# Fitting a minibinder to a bacterial YCII-related domain

A methionine lies at the heart of this binding site, offering a flexible, oily side chain among polar and charged neighbours. It belongs to the target, a bacterial YCII-related domain-containing protein, and two helices of a 67-residue minibinder meet over it. Everything said here about binding, structures and outcomes alike, is computed rather than measured.

Target sequence: MAIIIVTPPKKLSEEDFEKAREDYQSYIKITADIENEIVVLGGEYHADAEKKLLEMGSKQENIWGGGYNLSINEVETNAMINIRTGRNDNPEILDAKIKAKFIKLTEKVLHEFI

Starting binder: MTEKEELEEQLKIVKAVLAEIKAVLESGDPEYNPSFKIPPNKESYEAAEKEAKEYIKYYEKELKELQ

Predicted structure:
């Protein structure tokens, strides 16, 4: 399993972009710490990326999941890691401010490839 | 909420999500609208199905260990 970690201002290389696409042809998993602006791309499961972010010092409350849909060129804001009983009772990111941060951060990291 | 109650509710939600993903994949009906947003293509649904199954395994294991 290959996961790619990007912290702005570092740029995503073409090689790493291709590695992030290995698990799915039309979709890239995205897991982000929206406070520290750390983005993890790729991997088969969001849970593995979340674990890596926690190991790096991220707080779970700032970690959100989704992806990039290469077929329609849209950021997707749903993931099983987003389900937090009593705070986010849906795989979709329900808080509009959190969702907007996730989308903007994802687009920032991927801007050269989308 | 206790740790056990939180895990039970998490598991309930993930099972409901998985059931809706499976219904979408099996029906092929574009009017079938799940209670949550799932990416619109087949590969995205298949990825979501796979991830939901992993979370169910995880939560069931955690609940068993709390008994």
């Amino acid at each position: 399993m290959a996961i790619i970690i990007v912290t702005p201002p570092k740029k995503l290389s073409e090689e790493d972009f291709e590695k992030a696409r290995e698990d799915y042809q039309s979709y890239i998993k995205i897991t982000a710490d929206i406070e520290n602006e750390i983005v993890v791309l790729g991997g088969e499961y969001h849970a593995d990326a979340e674990k890596k972010l926690l190991e790096m010092g991220s707080k779970q409350e700032n970690i959100w999941g989704g992806g990039y849909n290469l077929s329609i060129n849209e950021v997707e804001t749903n993931a099983m890691i987003n389900i937090r009983t009593g705070r986010n009772d849906n795989p979709e990111i329900l808080d509009a401010k959190i969702k907007a941060k996730f989308i903007k951060l994802t687009e920032k990291v991927l801007h050269e490839f989308i | 909420m206790t740790e056990k109650e939180e895990l039970e509710e998490q598991l309930k939600i993930v099972k409901a999500v998985l059931a809706e993903i499976k219904a979408v994949l099996e029906s092929g009906d574009p009017e079938y609208n799940p209670s949550f947003k799932i990416p619109p293509n087949k590969e995205s649904y298949e990825a979501a199905e796979k991830e939901a199954k992993e979370y169910i395994k995880y939560y069931e294991k955690e609940l068993k260990e709390l008994q």

That methionine is the target's M80. The binder's first helix runs past it toward a target loop carrying I83 and T85, and its second helix reaches from target Y24 to Y45 and H46. The loop connecting the two helices lies across target N78 and P91.

Each mutant is made from the parent, meaning the best design so far, and is compared with it.

## The second helix and the connecting loop

A47S adds a hydroxyl to a second-helix alanine that rests against target Y24. The mutant ranks higher than the starting design and becomes the parent. The serine forms a hydrogen bond with target K29, and the gain probably comes from giving that lysine a polar partner while adding very little bulk.

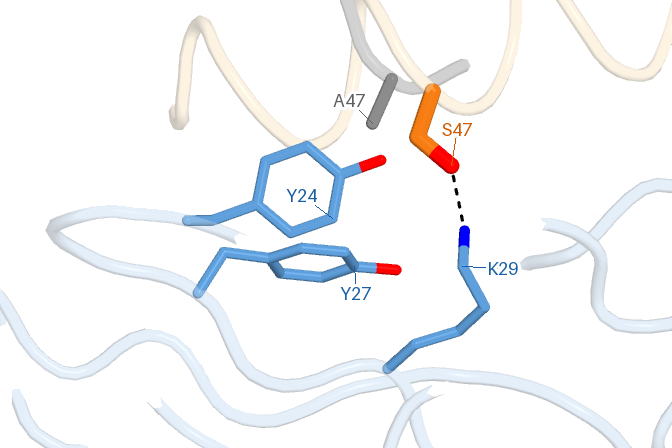
A47S, with the old side chain in gray, the new one in orange and target Y24, Y27 and K29 in blue. Each close-up shows one of several predicted models, with close polar atoms joined by dashes; only those that persist from model to model count as bonds in the text.

F36Q+E51I changes both the loop and the second helix. The binder's F36 lies against target P91, while its E51 forms a salt bridge with target K29, hydrogen bonds to the backbone and side chain of H46, and leans on Y45, H46 and M80. This mutant scores far below the parent, and no reliable binding pose is predicted. Isoleucine cannot make the glutamate's polar contacts, and glutamine has no ring to lay on the proline, so either loss could be responsible.

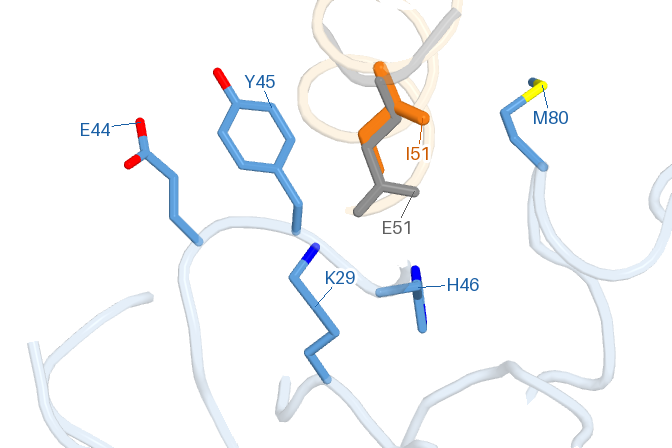
E51I overlaid on the parent's pose, with target K29, E44, Y45, H46 and M80.

F36L+S47D replaces the ring on target P91 and the serine bonded to target K29. It ranks far lower, with no dependable placement on the target. An aspartate might seem a natural partner for lysine, but target E44 and the binder's own E51 are nearby and could repel it. Leucine may also cover the proline less well.

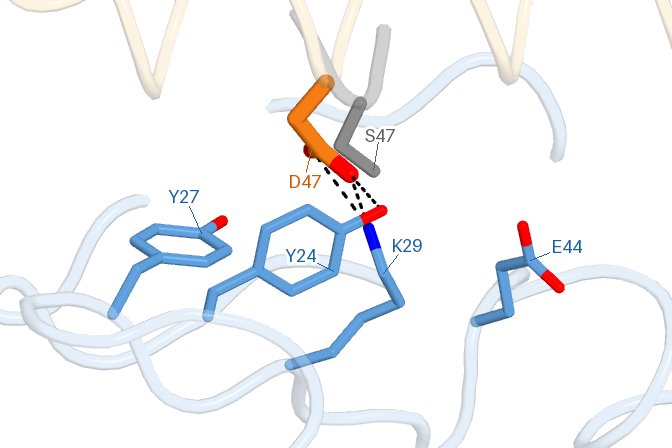
S47D among target Y24, Y27, K29 and E44.

In P39L+E43A, the loop gives up a proline that touches target E76 and N78. The second helix gives up a glutamate that rests on target Y24 and Q25 and hydrogen bonds to the Q25 and S26 backbone and the S26 hydroxyl. The result falls far below the parent, and its pose is uncertain. Alanine cannot make those side-chain bonds, and losing the proline may loosen the loop as well.

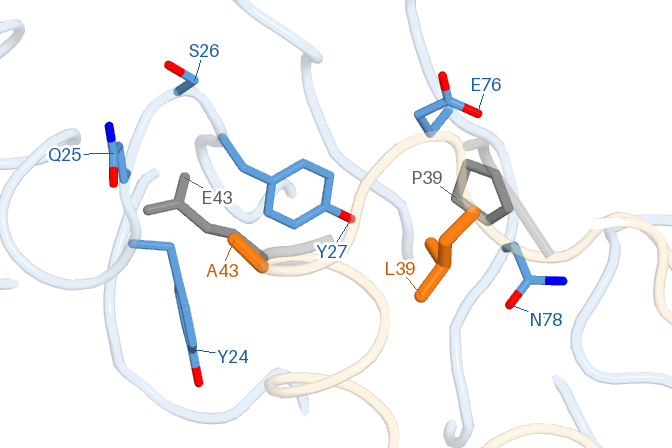
E43A and P39L beside target Y24, Q25, S26, E76 and N78.

K50F+E51R alters neighbours on the second helix. Both touch target Y45, with the binder's K50 pairing with target E44 and its E51 with target K29. The mutant ranks far lower and has no trustworthy pose. A plausible cause is the loss of matched charges: one position turns neutral, and the other now presents a positive charge to a lysine.

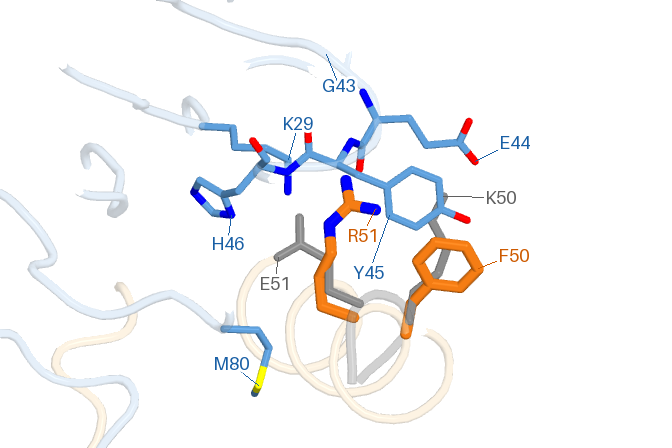
E51R and K50F overlaid on the parent's pose, with target K29, E44, Y45 and H46.

## The rim and the polar patches

E9D+K37E shortens a first-helix glutamate lying on target T85 and reverses the charge of a loop lysine that grazes target N78 and E92. The ranking hardly moves, so the parent stays. The binder's D9 still touches T85, while its E37 gains a salt bridge to target K99 but sits against the negatively charged E92. Attraction and repulsion may roughly cancel.

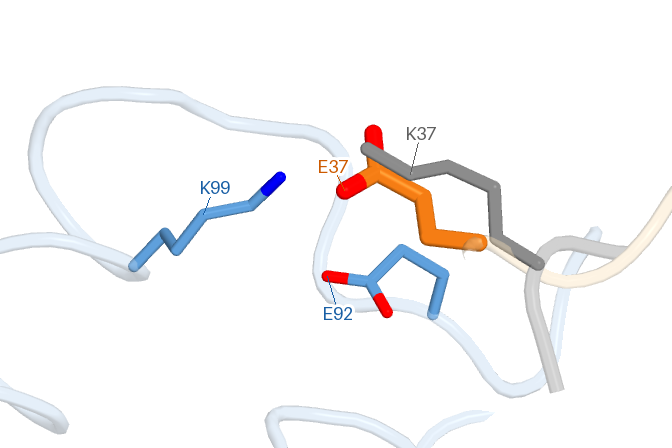
K37E with target E92 and K99.

N41R+E43M changes a loop asparagine that hydrogen bonds to target S26 and N69, along with the glutamate that holds the target's Q25 and S26 backbone. It scores far below the parent, and the prediction cannot place it with confidence. Arginine is much longer than asparagine and methionine is a poor hydrogen-bond acceptor, so the pair probably dismantles this polar network.

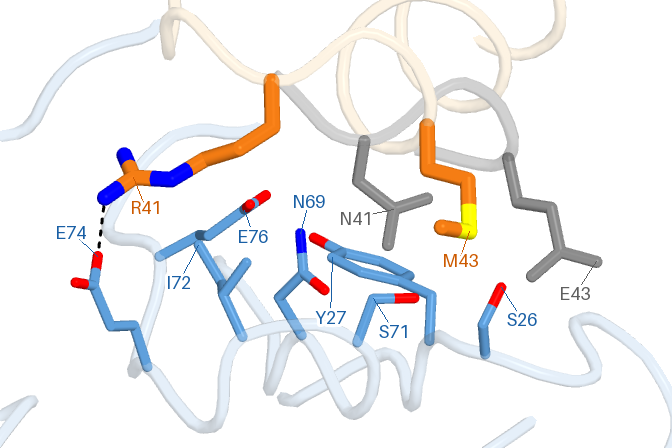
N41R and E43M near target S26, Y27, N69 and E76.

S44R+E51T replaces a second-helix serine that touches target Y27 and bonds to target E76, together with the glutamate at target K29 and H46. This mutant ranks far lower, leaving no reliable contacts to inspect. Arginine could in principle pair with E76 but may not fit the serine's space. Threonine is uncharged and likely too short to stand in for glutamate.

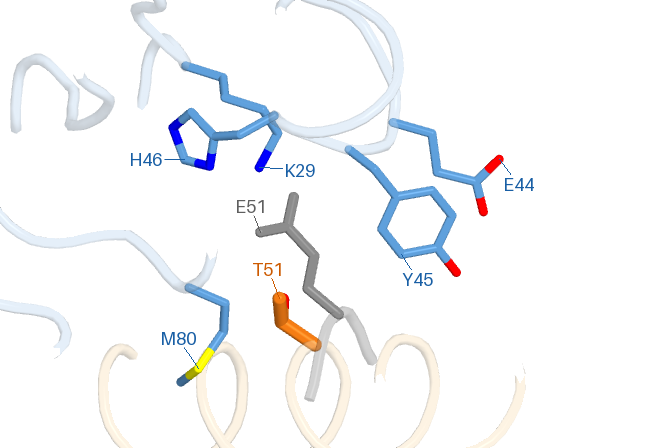
E51T with target K29, E44, Y45, H46 and M80.

V17H puts a polar ring on the first helix, where valine touches target M80 and P91. The mutant scores about level with the parent and is not kept. Histidine retains the proline contact and loses the methionine, which suggests that this position has some latitude.

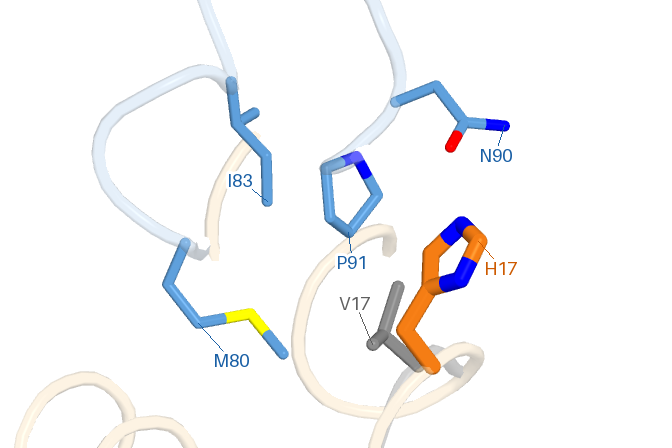
V17H near target M80, I83, N90 and P91.

F36Y+E43L adds a hydroxyl to the ring on target P91 and swaps the acid at target Q25 and S26 for leucine. It lands far below the parent, without a credible pose. Leucine offers backbone NH groups nothing to bond with, echoing the alanine and methionine tried there, although the tyrosine may carry its own cost.

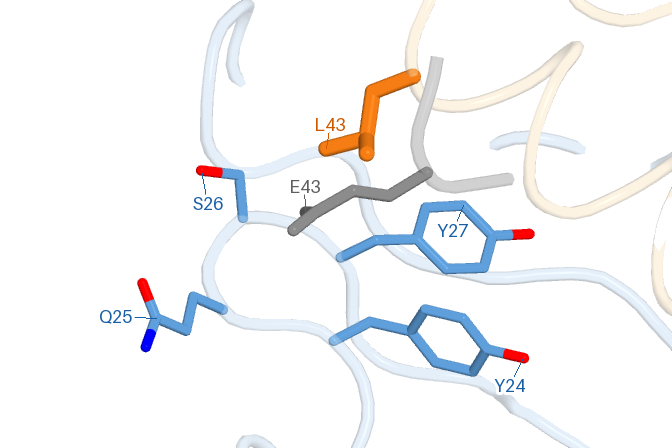
E43L beside target Y24, Q25, S26 and Y27.

## Around the target's H46 and M80

A48T+E51A enlarges a second-helix alanine that only brushes target M80 and trims away the carboxylate bonded to target K29 and H46. The pair ranks far lower, and its position on the target is unresolved. Losing the glutamate's bonds is the simplest explanation, but threonine, which branches close to the backbone, is also less suited to a helix than alanine.

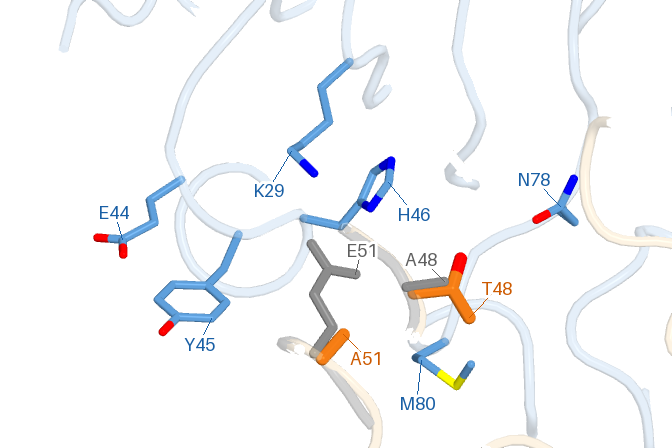
E51A and A48T overlaid on the parent's pose, with target K29, Y45, H46, N78 and M80.

S44V+E51N removes the hydroxyl that bonds to target E76 and puts a neutral amide in place of the acid facing target K29 and H46. The mutant scores far below the parent, with no convincing pose. Asparagine can form hydrogen bonds but may lack the reach and charge needed here, and valine leaves E76 without its serine partner.

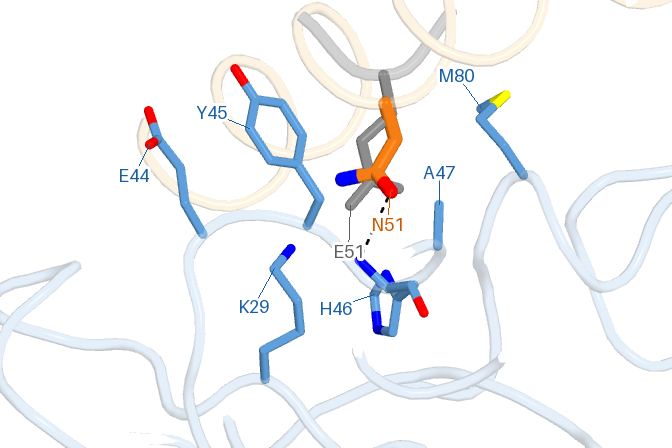
E51N among target K29, Y45, H46, A47 and M80.

P39L+E51L substitutes leucine for both the proline on target E76 and N78 and the glutamate at target K29 and H46. It ranks lower than the parent. The binder's L39 makes no consistent contact, while its L51 still touches target Y45 and M80 but has no polar bonds. The pose shifts: binder E54 and Y55 gain hydrogen bonds to target Y45 and the H46 backbone, respectively, and the first helix loses contacts with target T85 and D89. The new bonds may partly compensate for the missing glutamate.

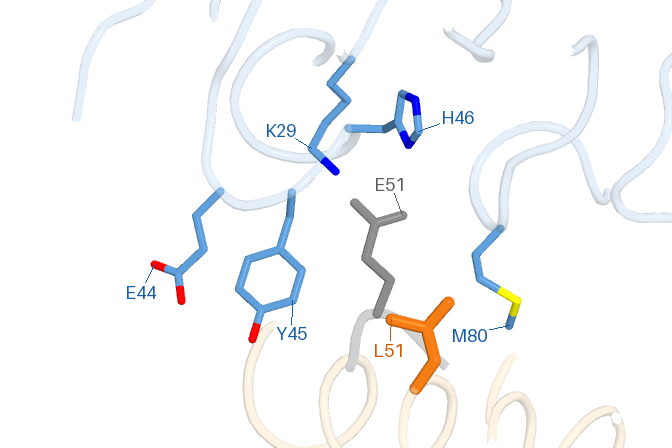
E51L with target K29, E44, Y45, H46 and M80.

## The first helix and the target's T85 loop

E9G+Q10N shortens adjacent first-helix residues. The glutamate rests on target T85, and the glutamine lies against target I83 while hydrogen bonding to both I83 and T85. This mutant scores above the parent, and both changes carry forward.

The binder's G9 scarcely reaches T85, but its N10 now bonds to that threonine through backbone as well as side chain. The backbone of binder E6 also bonds to T85, binder V14 meets target I83, and binder K37 meets target E92. Smaller side chains may let the helix settle closer to the target loop, though neither change is tested alone.

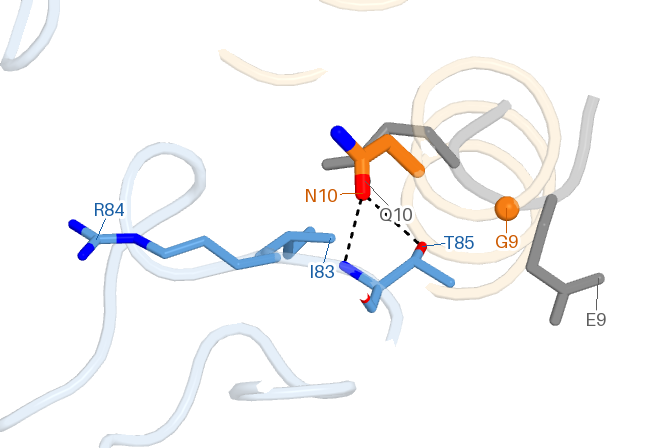
Q10N and E9G beside target I83, R84 and T85.

E6Y+E51W puts aromatic rings in place of two glutamates, one whose backbone bonds to target T85 and one whose side chain engages target K29 and H46. It ranks far lower. The tyrosine lies on target R84 and T85, but the tryptophan keeps only target Y45, and binder N41 loses its bonds to target S26. The bulky indole seems a poor substitute for a charged anchor and may disturb the interface farther away.

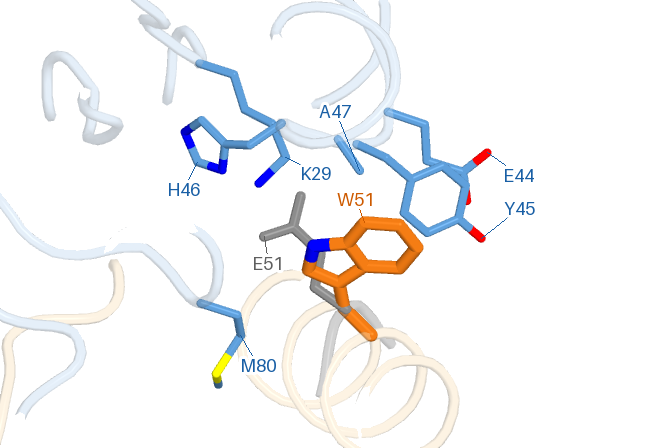
E51W among target K29, Y45, H46, A47 and M80.

I13M+F36L exchanges hydrophobic residues at two sites, the first-helix isoleucine on target I83 and D89 and the loop phenylalanine on target P91. The mutant comes in far below the parent. Methionine keeps the same partners, whereas leucine leaves P91 and bonds to target N78 through its backbone. Binder N41 loses its hold on target S26, and a backbone bond to target T85 passes from binder E6 to G9. The missing ring is a reasonable suspect, but a cost from the more flexible methionine cannot be excluded.

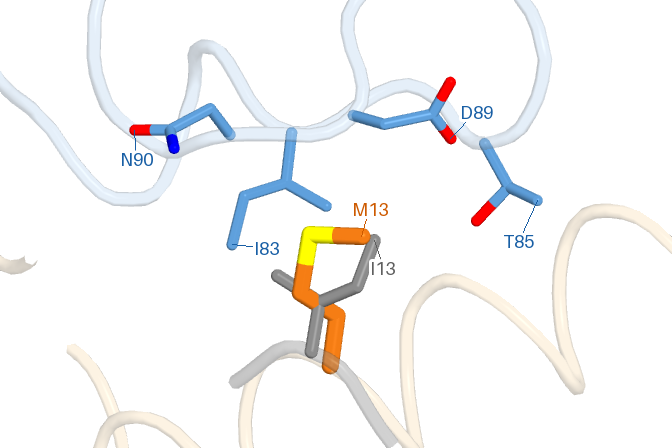
I13M near target I83, T85, D89 and N90.

## Along the face of the second helix

E43D+E54H shortens the acid bonded to target Q25 and S26 and replaces a glutamate resting on target Y45. The mutant ranks higher and takes over as parent. The aspartate keeps the hydrogen bonds and the contact with target Y24, though it no longer packs against Q25, and binder S47 loses a hydrogen bond to Y24. The histidine stays on Y45. A shorter acid may make the same bonds with less flexibility to give up, or a ring may suit the tyrosine better; the two effects cannot be separated.

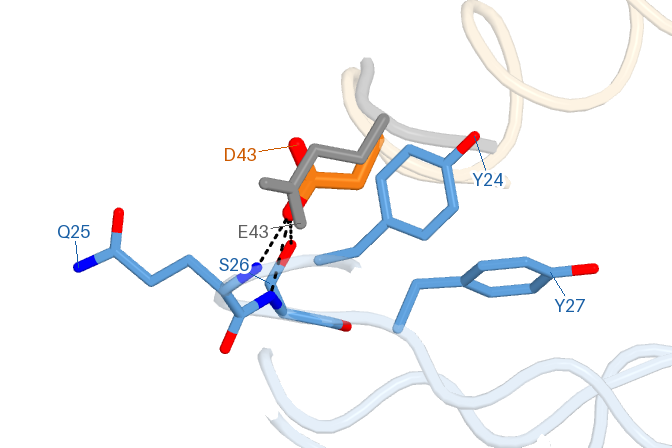
E43D beside target Y24, Q25, S26 and Y27.

P40Y+A48L replaces a loop proline that has no consistent target contact in the parent and the alanine at the edge of target M80. It scores above the parent, so both changes are kept. The leucine now packs against M80, while the tyrosine only skims target N69. Better hydrophobic coverage of the methionine is the likelier explanation, although the tyrosine could contribute by altering the loop.

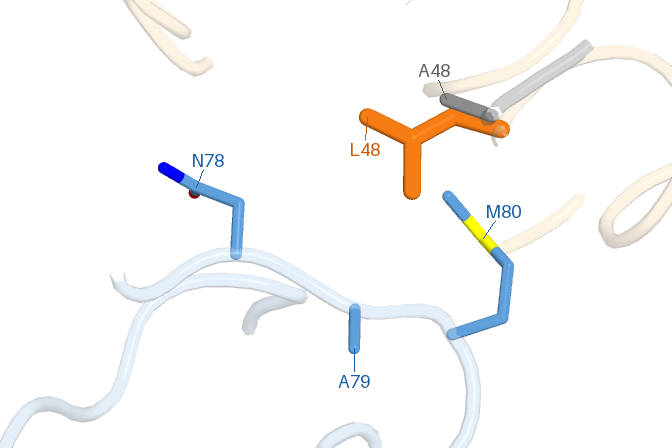
A48L with target N78, A79 and M80.

N10D+E51D places aspartate at the asparagine on target I83 and T85 and at the glutamate bonded to target K29 and H46. The mutant ranks lower, and the parent stands. The binder's D10 retains the asparagine's contacts. Its D51 keeps the K29 salt bridge and the bond to the H46 side chain, but no longer packs against that histidine or bonds to its backbone. Binder S44 also loses target E76, while the connecting loop gains contacts with target I72, N78 and N90. The shorter acid probably lacks reach at position 51, though the added charge at position 10 may matter too.

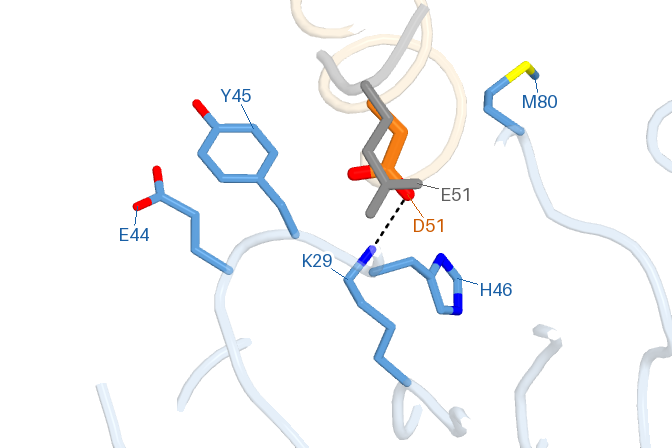
E51D with target K29, E44, Y45, H46 and M80.

## The whole interface

The best design is the P40Y+A48L mutant, whose full set of changes is E9G+Q10N+P40Y+E43D+A47S+A48L+E54H. It ranks far higher than the starting binder, and its interface is predicted with confidence.

Final binder: MTEKEELEGNLKIVKAVLAEIKAVLESGDPEYNPSFKIPYNKDSYESLEKEAKHYIKYYEKELKELQ

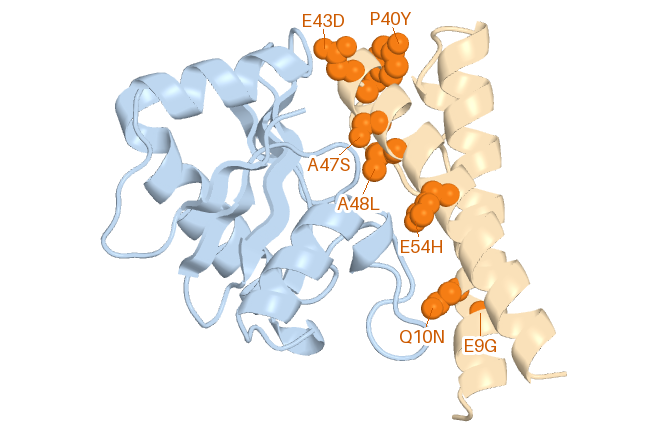
The final complex, with the target in pale blue, the binder in pale orange and side chains that differ from the start as orange spheres.

The predictions favor two acidic anchors on the binder's second helix. Glutamate at position 51 reaches both target K29 and the H46 backbone, and aspartate or glutamate at 43 holds the target's Q25 and S26 backbone. Every mutant that replaces E51 or removes the acid at 43 ranks lower, though each also carries a second change. Nearby, the favored binder residues are polar: N41 for target S26 and N69, S44 for target E76, K50 for target E44, and S47 for target K29. Only that last serine is shown to help on its own.

Hydrophobic and aromatic contacts carry much of the rest. Binder L48 and Y55 cover target M80, binder I13 lies on target I83, and binder F36 lies on target P91. Opposite the target's T85, the predictions favor the compact pairing of G9 and N10, which appears to let the binder's backbone join in the hydrogen bonding.

Binder positions 17 and 37 look more forgiving. The changes to avoid, as far as these mostly paired mutants can show, are neutralizing either acidic anchor, shortening E51, replacing F36, and crowding the small polar positions with arginine at 41 or 44 or another acid at 47.